# Editing a nanobody against an aminoglycoside acetyltransferase

A phenylalanine on a helix, next to the edge of a lysine-bearing strand, marked the site studied here. The target was an AAC(3)-I family aminoglycoside 3-N-acetyltransferase from *Capnocytophaga stomatis*, possibly a single domain of it, and the binder was a 125-residue nanobody. All structures and outcomes were computed, and none was measured.

Target sequence: MKLTIKIAKNTAEFKGLLWAYEDAFEWENFQIPKEDYLEKIIRDECCILLIAKQNNEVIGGLTAYLLHNYQIAKSMIYIYDFGIKKAFQNQGIGIQIIDFLKQYALENDIEEIFVSTEQNDNAQALAFYRKSGISEEFNTVNFNYFIA

Starting nanobody: QVQLVETGGGLVQAGGSLRLSCAASGRTFSTLAIAWFRQAPGTEREFVALINWDGSTNYADSVKGRFVISRDNDKNMAYLQMNSLKSEDTAIYYCGASRILNYDDELPADEIDYWGQGTQVTVSS

A model of the two together, with the target as the first chain:
């Protein structure tokens, strides 16, 4: 097994992750942001970019944000995007990425990782999370304000 | 911050054995991968062995079957048991640590975040 899971260190690895997302999510008309924008995200201490590499290719990963909780003095982790290239799915790689993130959370005294995903037409993602050792599942309503 | 100190290097005859130790400072040792690299004169550091936080291990082809990496998280220690030593194993051995999960039998040195000072191993014929 030739798999490495790590935090992305540079824009080349970040671009690899974005291309894996493009494949997994079937993004249309996606254009890689300019280098300075990618560098801004990499330098953000509250942004966690996990990648899975196989044979020096980034094949998937997740993007998570550290959210500071002031109700208690402990941060939380929010999983924003989580994707694996279709050719590499269903090989247990997603669980290994989650286990890495759980270990990262333990090291940083973080007690909660949470994620939201679409309820409809999303059977694969729902099945994955339900098998990944979650503590609870509940419904929420998402409201968007588009500012134009 | 993690600081690493290697011990256990020395002179050994070919065919012999030697055990290297890596002492780590810091509460995060149990969450890091620990690796050994080595460097002979005029060469770059090359991967030898790695142990992940979950205890799984991987080795460079040149040392498989002869070297065993292990860790003791309670003592913040990692070890490299080197058996059936050859003159080609002569090098400075470095302990390294990084926040990675690696199942590959290769690892570039630039994936290592923290390095020890190194310990000399010399295998005489």
């Amino acid at each position: 097994m030739k798999l490495t899971i790590k935090i992305a260190k540079n824009t080349a690895e970040f671009k690899g992750l974005l291309w894996a997302y493009e494949d997994a999510f079937e993004w249309e008309n996606f254009q890689i942001p300019k280098e300075d924008y990618l560098e801004k995200i990499i330098r953000d201490e509250c942004c966690i970019l996990l990648i899975a590499k196989q044979n020096n290719e980034v094949i998937g990963g997740l993007t998570a944000y550290l959210l500071h909780n002031y109700q208690i003095a402990k941060s939380m982790i929010y999983i924003y995007d989580f994707g694996i290239k279709k050719a590499f799915q269903n090989q247990g790689i997603g669980i290994q990425i989650i286990d890495f993130l759980k270990q990262y959370a333990l090291e940083n005294d973080i007690e909660e990782i949470f994620v939201s995903t679409e309820q409809n037409d999303n059977a694969q993602a729902l099945a994955f999370y339900r098998k990944s050792g979650i503590s609870e599942e509940f419904n929420t309503v998402n409201f968007n304000y588009f500012i134009a | 911050q993690v600081q690493l100190v290697e011990t256990g290097g020395g002179l050994v005859q070919a065919g012999g054995s030697l055990r290297l130790s890596c002492a780590a400072s810091g509460r995060t040792f149990s969450t890091l991968a620990i690796a050994w690299f080595r460097q002979a004169p005029g060469t770059e550091r090359e991967f030898v062995a790695l142990i992940n936080w979950d205890g799984s291990t991987n080795y460079a082809d040149s040392v498989k079957g002869r070297f065993v990496i292990s860790r003791d998280n309670d003592k913040n220690m990692a070890y490299l048991q080197m058996n059936s030593l050859k003159s080609e194993d002569t090098a400075i051995y470095y302990c390294g640590a990084s926040r990675i999960l690696n199942y590959d039998d290769e690892l570039p040195a630039d994936e290592i975040d923290y390095w020890g000072q190194g310990t000399q191993v010399t295998v005489s014929s």

Residues are numbered sequentially along each chain, without an antibody numbering scheme. Initially, the binder's CDR3 loop paired with the target's strand, while side chains from all its CDRs met the helix bearing target Phe100. Each design applied its edits to the running best, at first the starting nanobody.

## 1. Arg99→Trp

The edit Arg99→Trp in CDR3 gave a better predicted binder and was kept. Arginine had packed against target Phe100, Tyr104 and Glu107, forming a salt bridge with the last. Tryptophan gave up the bridge but retained the packing and extended it to target Ile7 and Gln103. Its broad ring probably suited this largely nonpolar patch, although the whole pose also shifted, bringing binder Arg27 onto target Leu106 and breaking hydrogen bonds to target Leu3 and Thr4.

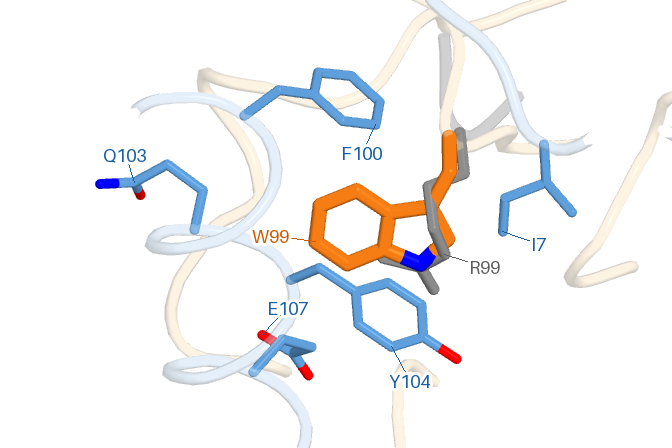
Arg99→Trp, with the old side chain gray, the new one orange, and target Ile7, Phe100, Gln103, Tyr104 and Glu107 blue. Dashes in these pictures mark polar contacts in a single prediction; the text goes by what most predictions agree on, which may be fewer bonds.

## 2. Leu101→Trp

With Leu101→Trp, also in CDR3, the modelled interface improved, and the edit was carried forward. Both residues formed a backbone hydrogen bond with target Ile5 and packed on Ile5 and Phe100, but tryptophan also reached target Asp99. Wider coverage between strand and helix apparently outweighed the loss of polar contacts from CDR2 to target Lys2.

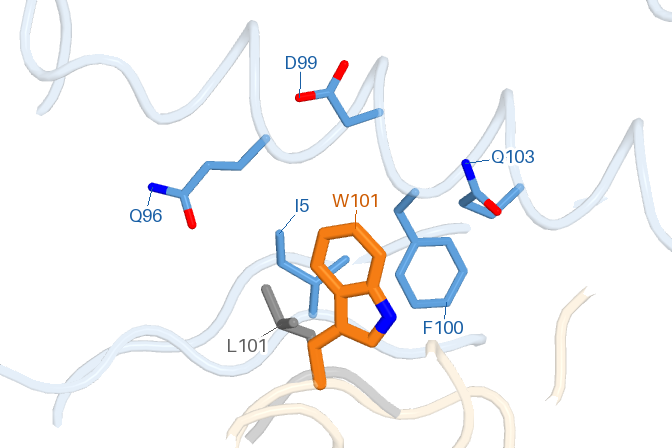
Leu101→Trp beside target Ile5, Asp99 and Phe100.

## 3. Trp101→Asn

Trp101→Asn was predicted to weaken binding greatly and was discarded. Asparagine added hydrogen bonds to the backbone of target Leu3 and Ile5 and still touched Phe100, but it no longer reached Asp99. A small amide, which is costly to strip of water, seemed a poor substitute for a large ring.

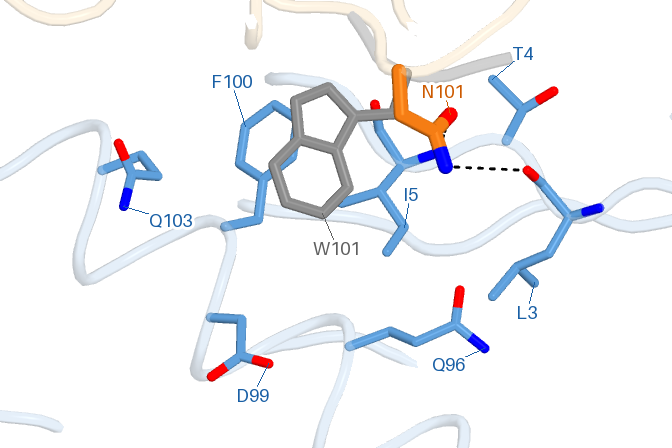
Trp101→Asn near target Leu3, Ile5, Asp99 and Phe100.

## 4. Tyr103→Ser

The CDR3 edit Tyr103→Ser came out behind in the prediction and was dropped. Tyrosine's backbone had bonded to target Lys2, whereas serine bonded to the backbone of target Met1 and Leu3. Meanwhile, binder Val2 and Arg27 lost their hold on target Glu107 and Leu106, respectively. That loss may have outweighed the contacts gained elsewhere.

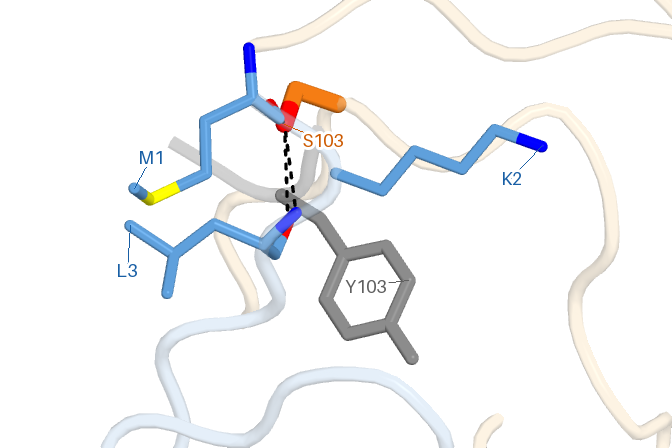
Tyr103→Ser near target Met1, Lys2 and Leu3, with the old binder laid onto the new pose.

## 5. Asp113→Arg

Asp113→Arg in CDR3 produced a much poorer predicted binder, so the running best stood. Aspartate had formed a salt bridge with target Lys9, while arginine found no lasting partner and was probably repelled by the lysine. Binder Trp99 also lost contact with target Ile7.

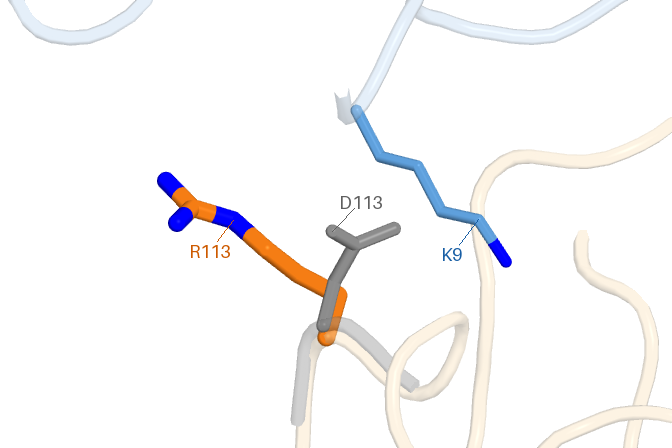
Asp113→Arg beside target Lys9.

## 6. Leu32→Phe and Trp53→Arg

Together, Leu32→Phe in CDR1 and Trp53→Arg in CDR2 were expected to give a stronger binder, and both were retained. Neither old residue had a steady contact in the running best. Phenylalanine just grazed target Glu107, and arginine engaged nothing. The contacts explained little, and neither edit could be credited alone.

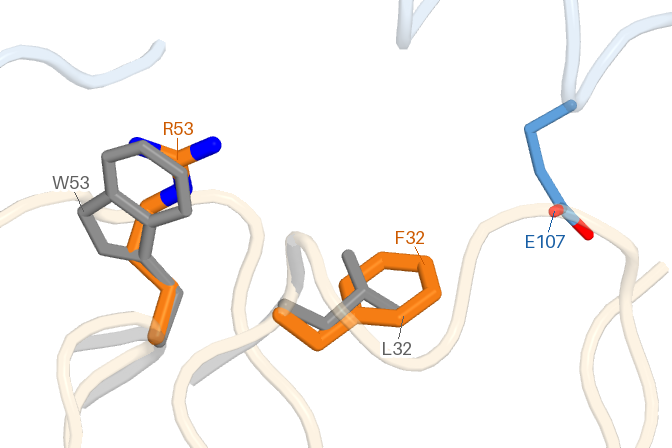
Leu32→Phe and Trp53→Arg, shown with target Glu107.

## 7. Asp104→Val

The modelled interface deteriorated with Asp104→Val in CDR3, which was rejected. Aspartate had only brushed target Lys2, and valine lost even that. A polar side chain was probably more suitable near this charged residue.

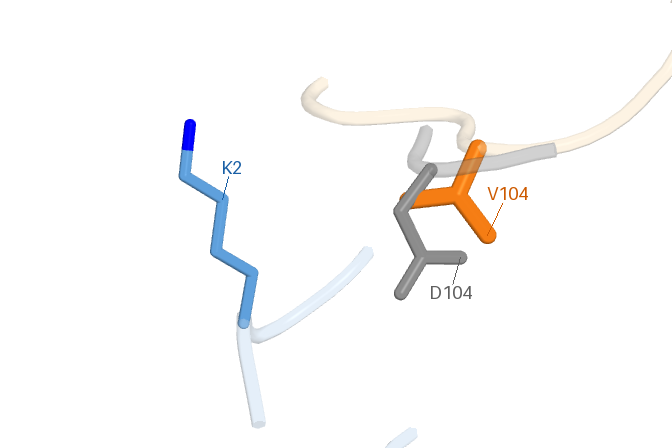
Asp104→Val near target Lys2.

## 8. Asn52→Ser

Asn52→Ser in CDR2 came out ahead in the prediction and became the running best. Neither residue contacted the target steadily. However, binder Trp101 gained packing on target Gln103, and binder Asp104 formed a salt bridge with target Lys2. The smaller side chain may have helped indirectly, by letting CDR3 settle differently.

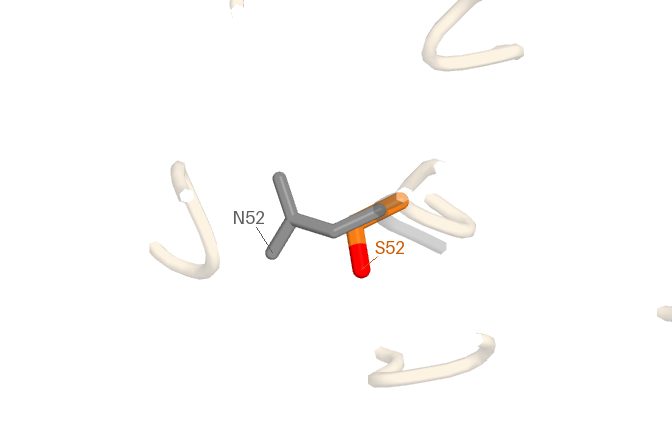
Asn52→Ser, with no target residue close enough to be drawn.

## 9. Tyr103→Gln

Tyr103→Gln was expected to make a weaker binder and was set aside. Tyrosine had lightly touched target Lys2 and Thr4, but glutamine held no contact. Taken with the serine result, this suggested some value in an aromatic ring here, perhaps in supporting the loop.

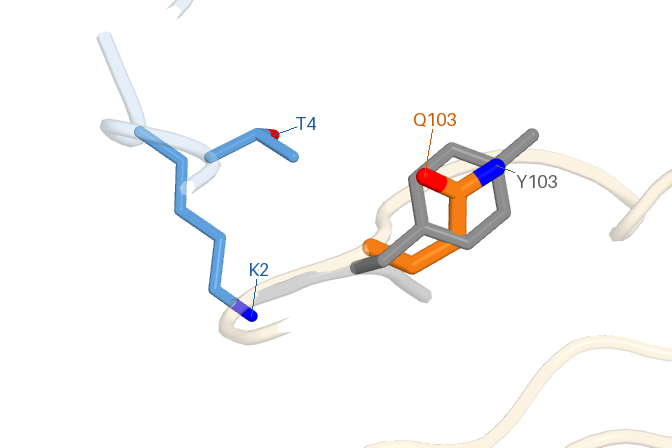
Tyr103→Gln near target Lys2 and Thr4.

## 10. Ile100→Leu

For Ile100→Leu in CDR3, predicted binding fell sharply, and isoleucine stayed. Both isomers packed on target Thr4 and Lys6, but binder Asn102 lost its backbone hydrogen bond to Thr4. Isoleucine branches near the backbone and favors extended conformations, so it may have held the loop against the strand.

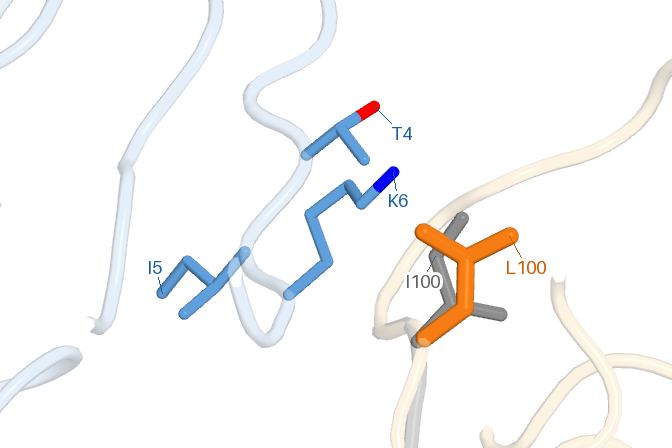
Ile100→Leu against target Thr4, Ile5 and Lys6.

## 11. Glu111→Asp

Glu111→Asp in CDR3 left predicted binding about the same and was not adopted. The shorter acid lost packing on target Lys6 but kept the salt bridge, and it remained near the like charge of target Glu13. Charge appeared to matter more than length.

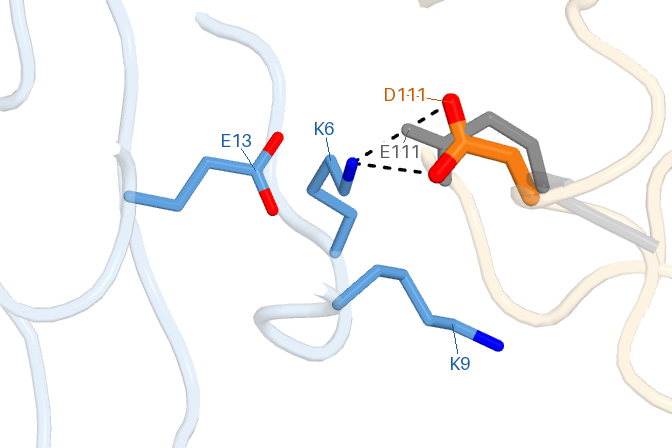
Glu111→Asp among target Lys6, Lys9 and Glu13.

## 12. Thr31→Ile and Asp104→Ser

Combining Thr31→Ile in CDR1 with Asp104→Ser gave a far poorer predicted binder, and neither edit was kept. Isoleucine packed on target Gln103 as threonine had, while serine reduced the salt bridge with target Lys2 to a hydrogen bond. Binder Arg27 and Thr28 lost packing on target Leu106 and Glu107, respectively. This design alone could not separate the edits' effects.

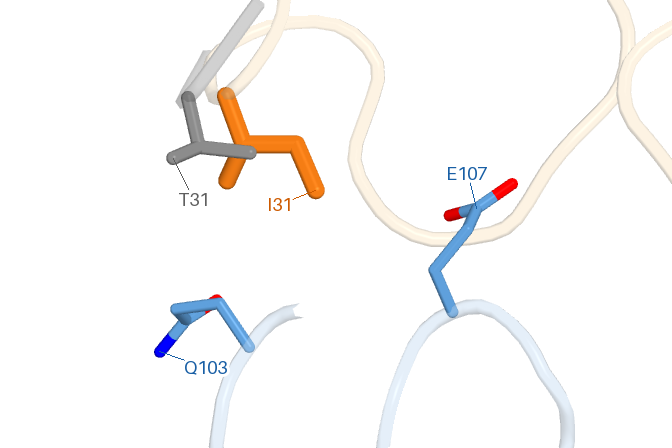
Thr31→Ile near target Gln103 and Glu107.

## 13. Ile100→Glu and Asn102→Gln

The CDR3 pair Ile100→Glu and Asn102→Gln came out far behind in the prediction and was discarded. Isoleucine had packed on target Thr4 and Lys6, while asparagine had packed on target Lys2 and hydrogen-bonded to Leu3 and Thr4. The edited binder could not be placed reliably, so its contacts were unknown. Either edit might have disrupted pairing with the strand.

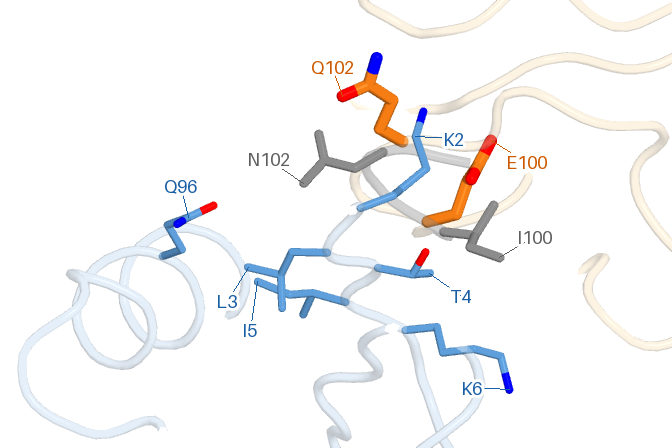
Ile100→Glu and Asn102→Gln along target Lys2 to Lys6.

## 14. Tyr103→Trp and Asp104→Ser

Tyr103→Trp with Asp104→Ser made little difference to the prediction, and the running best remained. Tryptophan skimmed target Thr4, much as tyrosine had, and serine again hydrogen-bonded to target Lys2 in place of the salt bridge. Unless tryptophan masked a loss, serine was tolerable, which cast suspicion on Thr31→Ile in design 12.

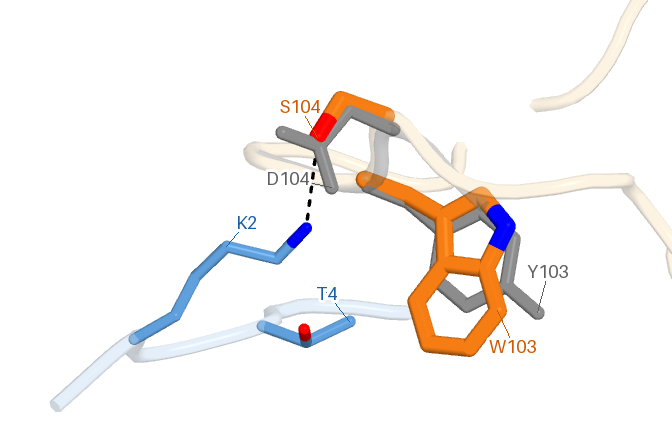
Tyr103→Trp and Asp104→Ser near target Lys2 and Thr4.

## 15. Gly26→Thr

The modelled interface was essentially no better or worse with Gly26→Thr in CDR1, so glycine stayed. Threonine turned a glancing contact with target Glu107 into a hydrogen bond, and binder Arg27 bonded to the backbone of target Leu106. Binder Phe32 lost its packing on Glu107, perhaps cancelling those gains.

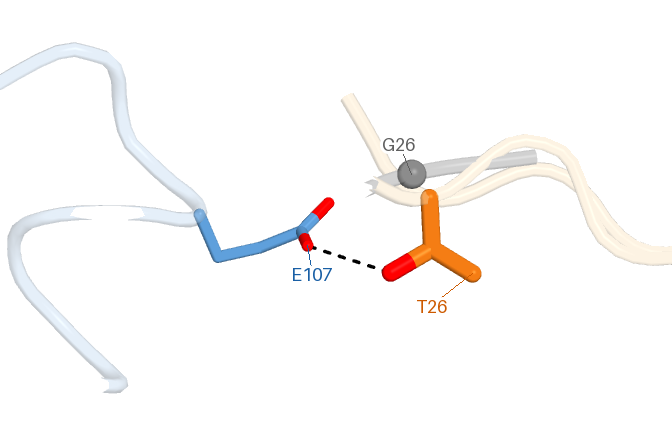
Gly26→Thr beside target Glu107.

## 16. Trp99→Leu

Trp99→Leu was expected to yield a much weaker binder and was rejected. Leucine packed only on target Tyr104, abandoning Ile7, Phe100, Gln103 and Glu107. Binder Val2, Arg27 and Thr28 also lost contacts with target Glu107. Hydrophobicity alone seemed insufficient without the reach and breadth of tryptophan.

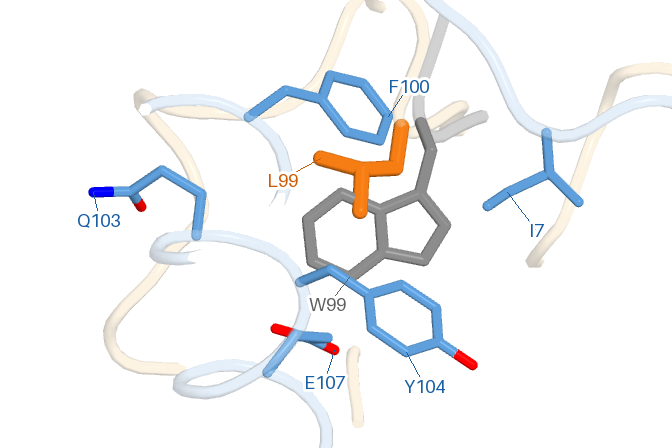
Trp99→Leu facing target Ile7, Phe100, Gln103, Tyr104 and Glu107.

## 17. Arg27→Lys

Predicted binding hardly moved with Arg27→Lys in CDR1, and the edit was not taken up. Lysine preserved the packing on target Leu106, the backbone hydrogen bond to Glu107 and the salt bridge with Asp109. Either long, positive side chain appeared adequate.

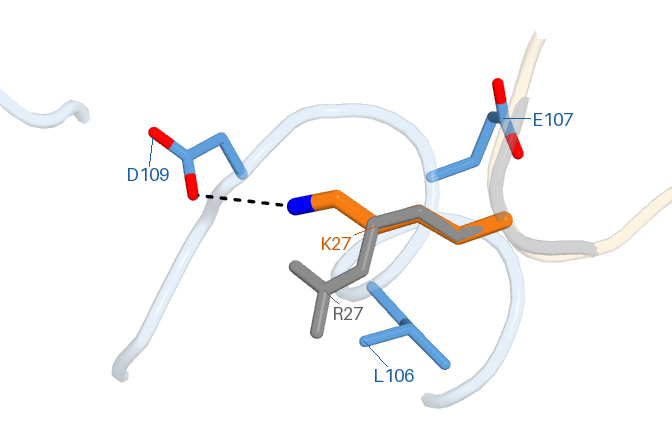
Arg27→Lys near target Leu106, Glu107 and Asp109.

## 18. Trp101→Leu

The reversion Trp101→Leu was predicted to weaken binding severely, and tryptophan was retained. Leucine kept the backbone hydrogen bond with target Ile5 and packed on that residue, but lost target Asp99, Phe100 and Gln103. As with asparagine, the likely fault was too little coverage of the helix.

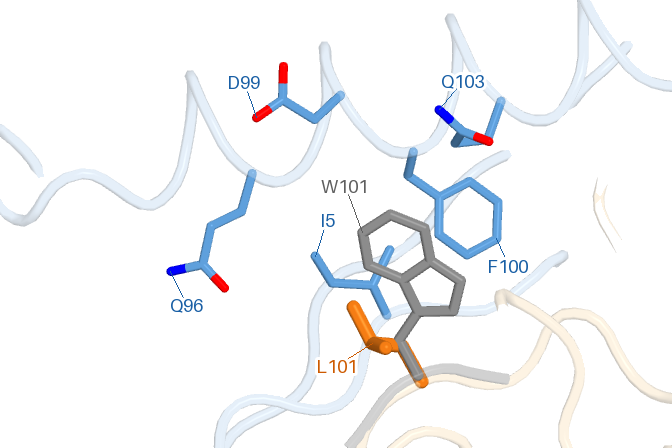
Trp101→Leu near target Ile5, Asp99, Phe100 and Gln103.

## The overall best design

Design 8 was the best overall, carrying Leu32→Phe, Asn52→Ser, Trp53→Arg, Arg99→Trp and Leu101→Trp. It was a far better predicted binder than the starting nanobody, with a confidently modelled interface.

Final nanobody: QVQLVETGGGLVQAGGSLRLSCAASGRTFSTFAIAWFRQAPGTEREFVALISRDGSTNYADSVKGRFVISRDNDKNMAYLQMNSLKSEDTAIYYCGASWIWNYDDELPADEIDYWGQGTQVTVSS

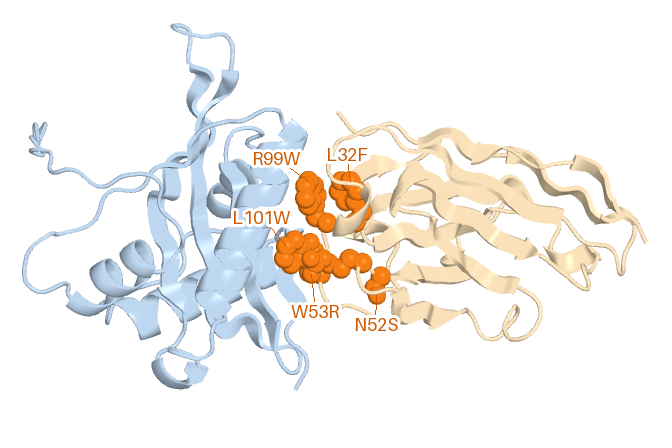
The final complex, with the target pale blue, the binder pale orange and side chains that differ from the start as orange spheres.

## What the target wanted from a binder

The predictions favored tryptophans at binder positions 99 and 101, covering the surface around target Phe100. Along the strand, they favored binder Ile100 and backbone hydrogen bonds from binder Trp101 and Asn102. Acids suited the target's lysines: binder Asp113 for Lys9, and either acid at binder position 111 for Lys6. Near target Lys2, the evidence pointed more tentatively to an aromatic residue at binder position 103 and a polar one at 104.

At the helix end, CDR1 met target Leu106, Glu107 and Asp109, with either arginine or lysine serving at binder position 27. Serine at binder position 52 was preferred despite making no steady contact.

The predictions argued against smaller residues in place of either tryptophan, leucine at binder position 100, and a positive charge facing target Lys9. Extra hydrogen bonds did not make up for lost aromatic packing.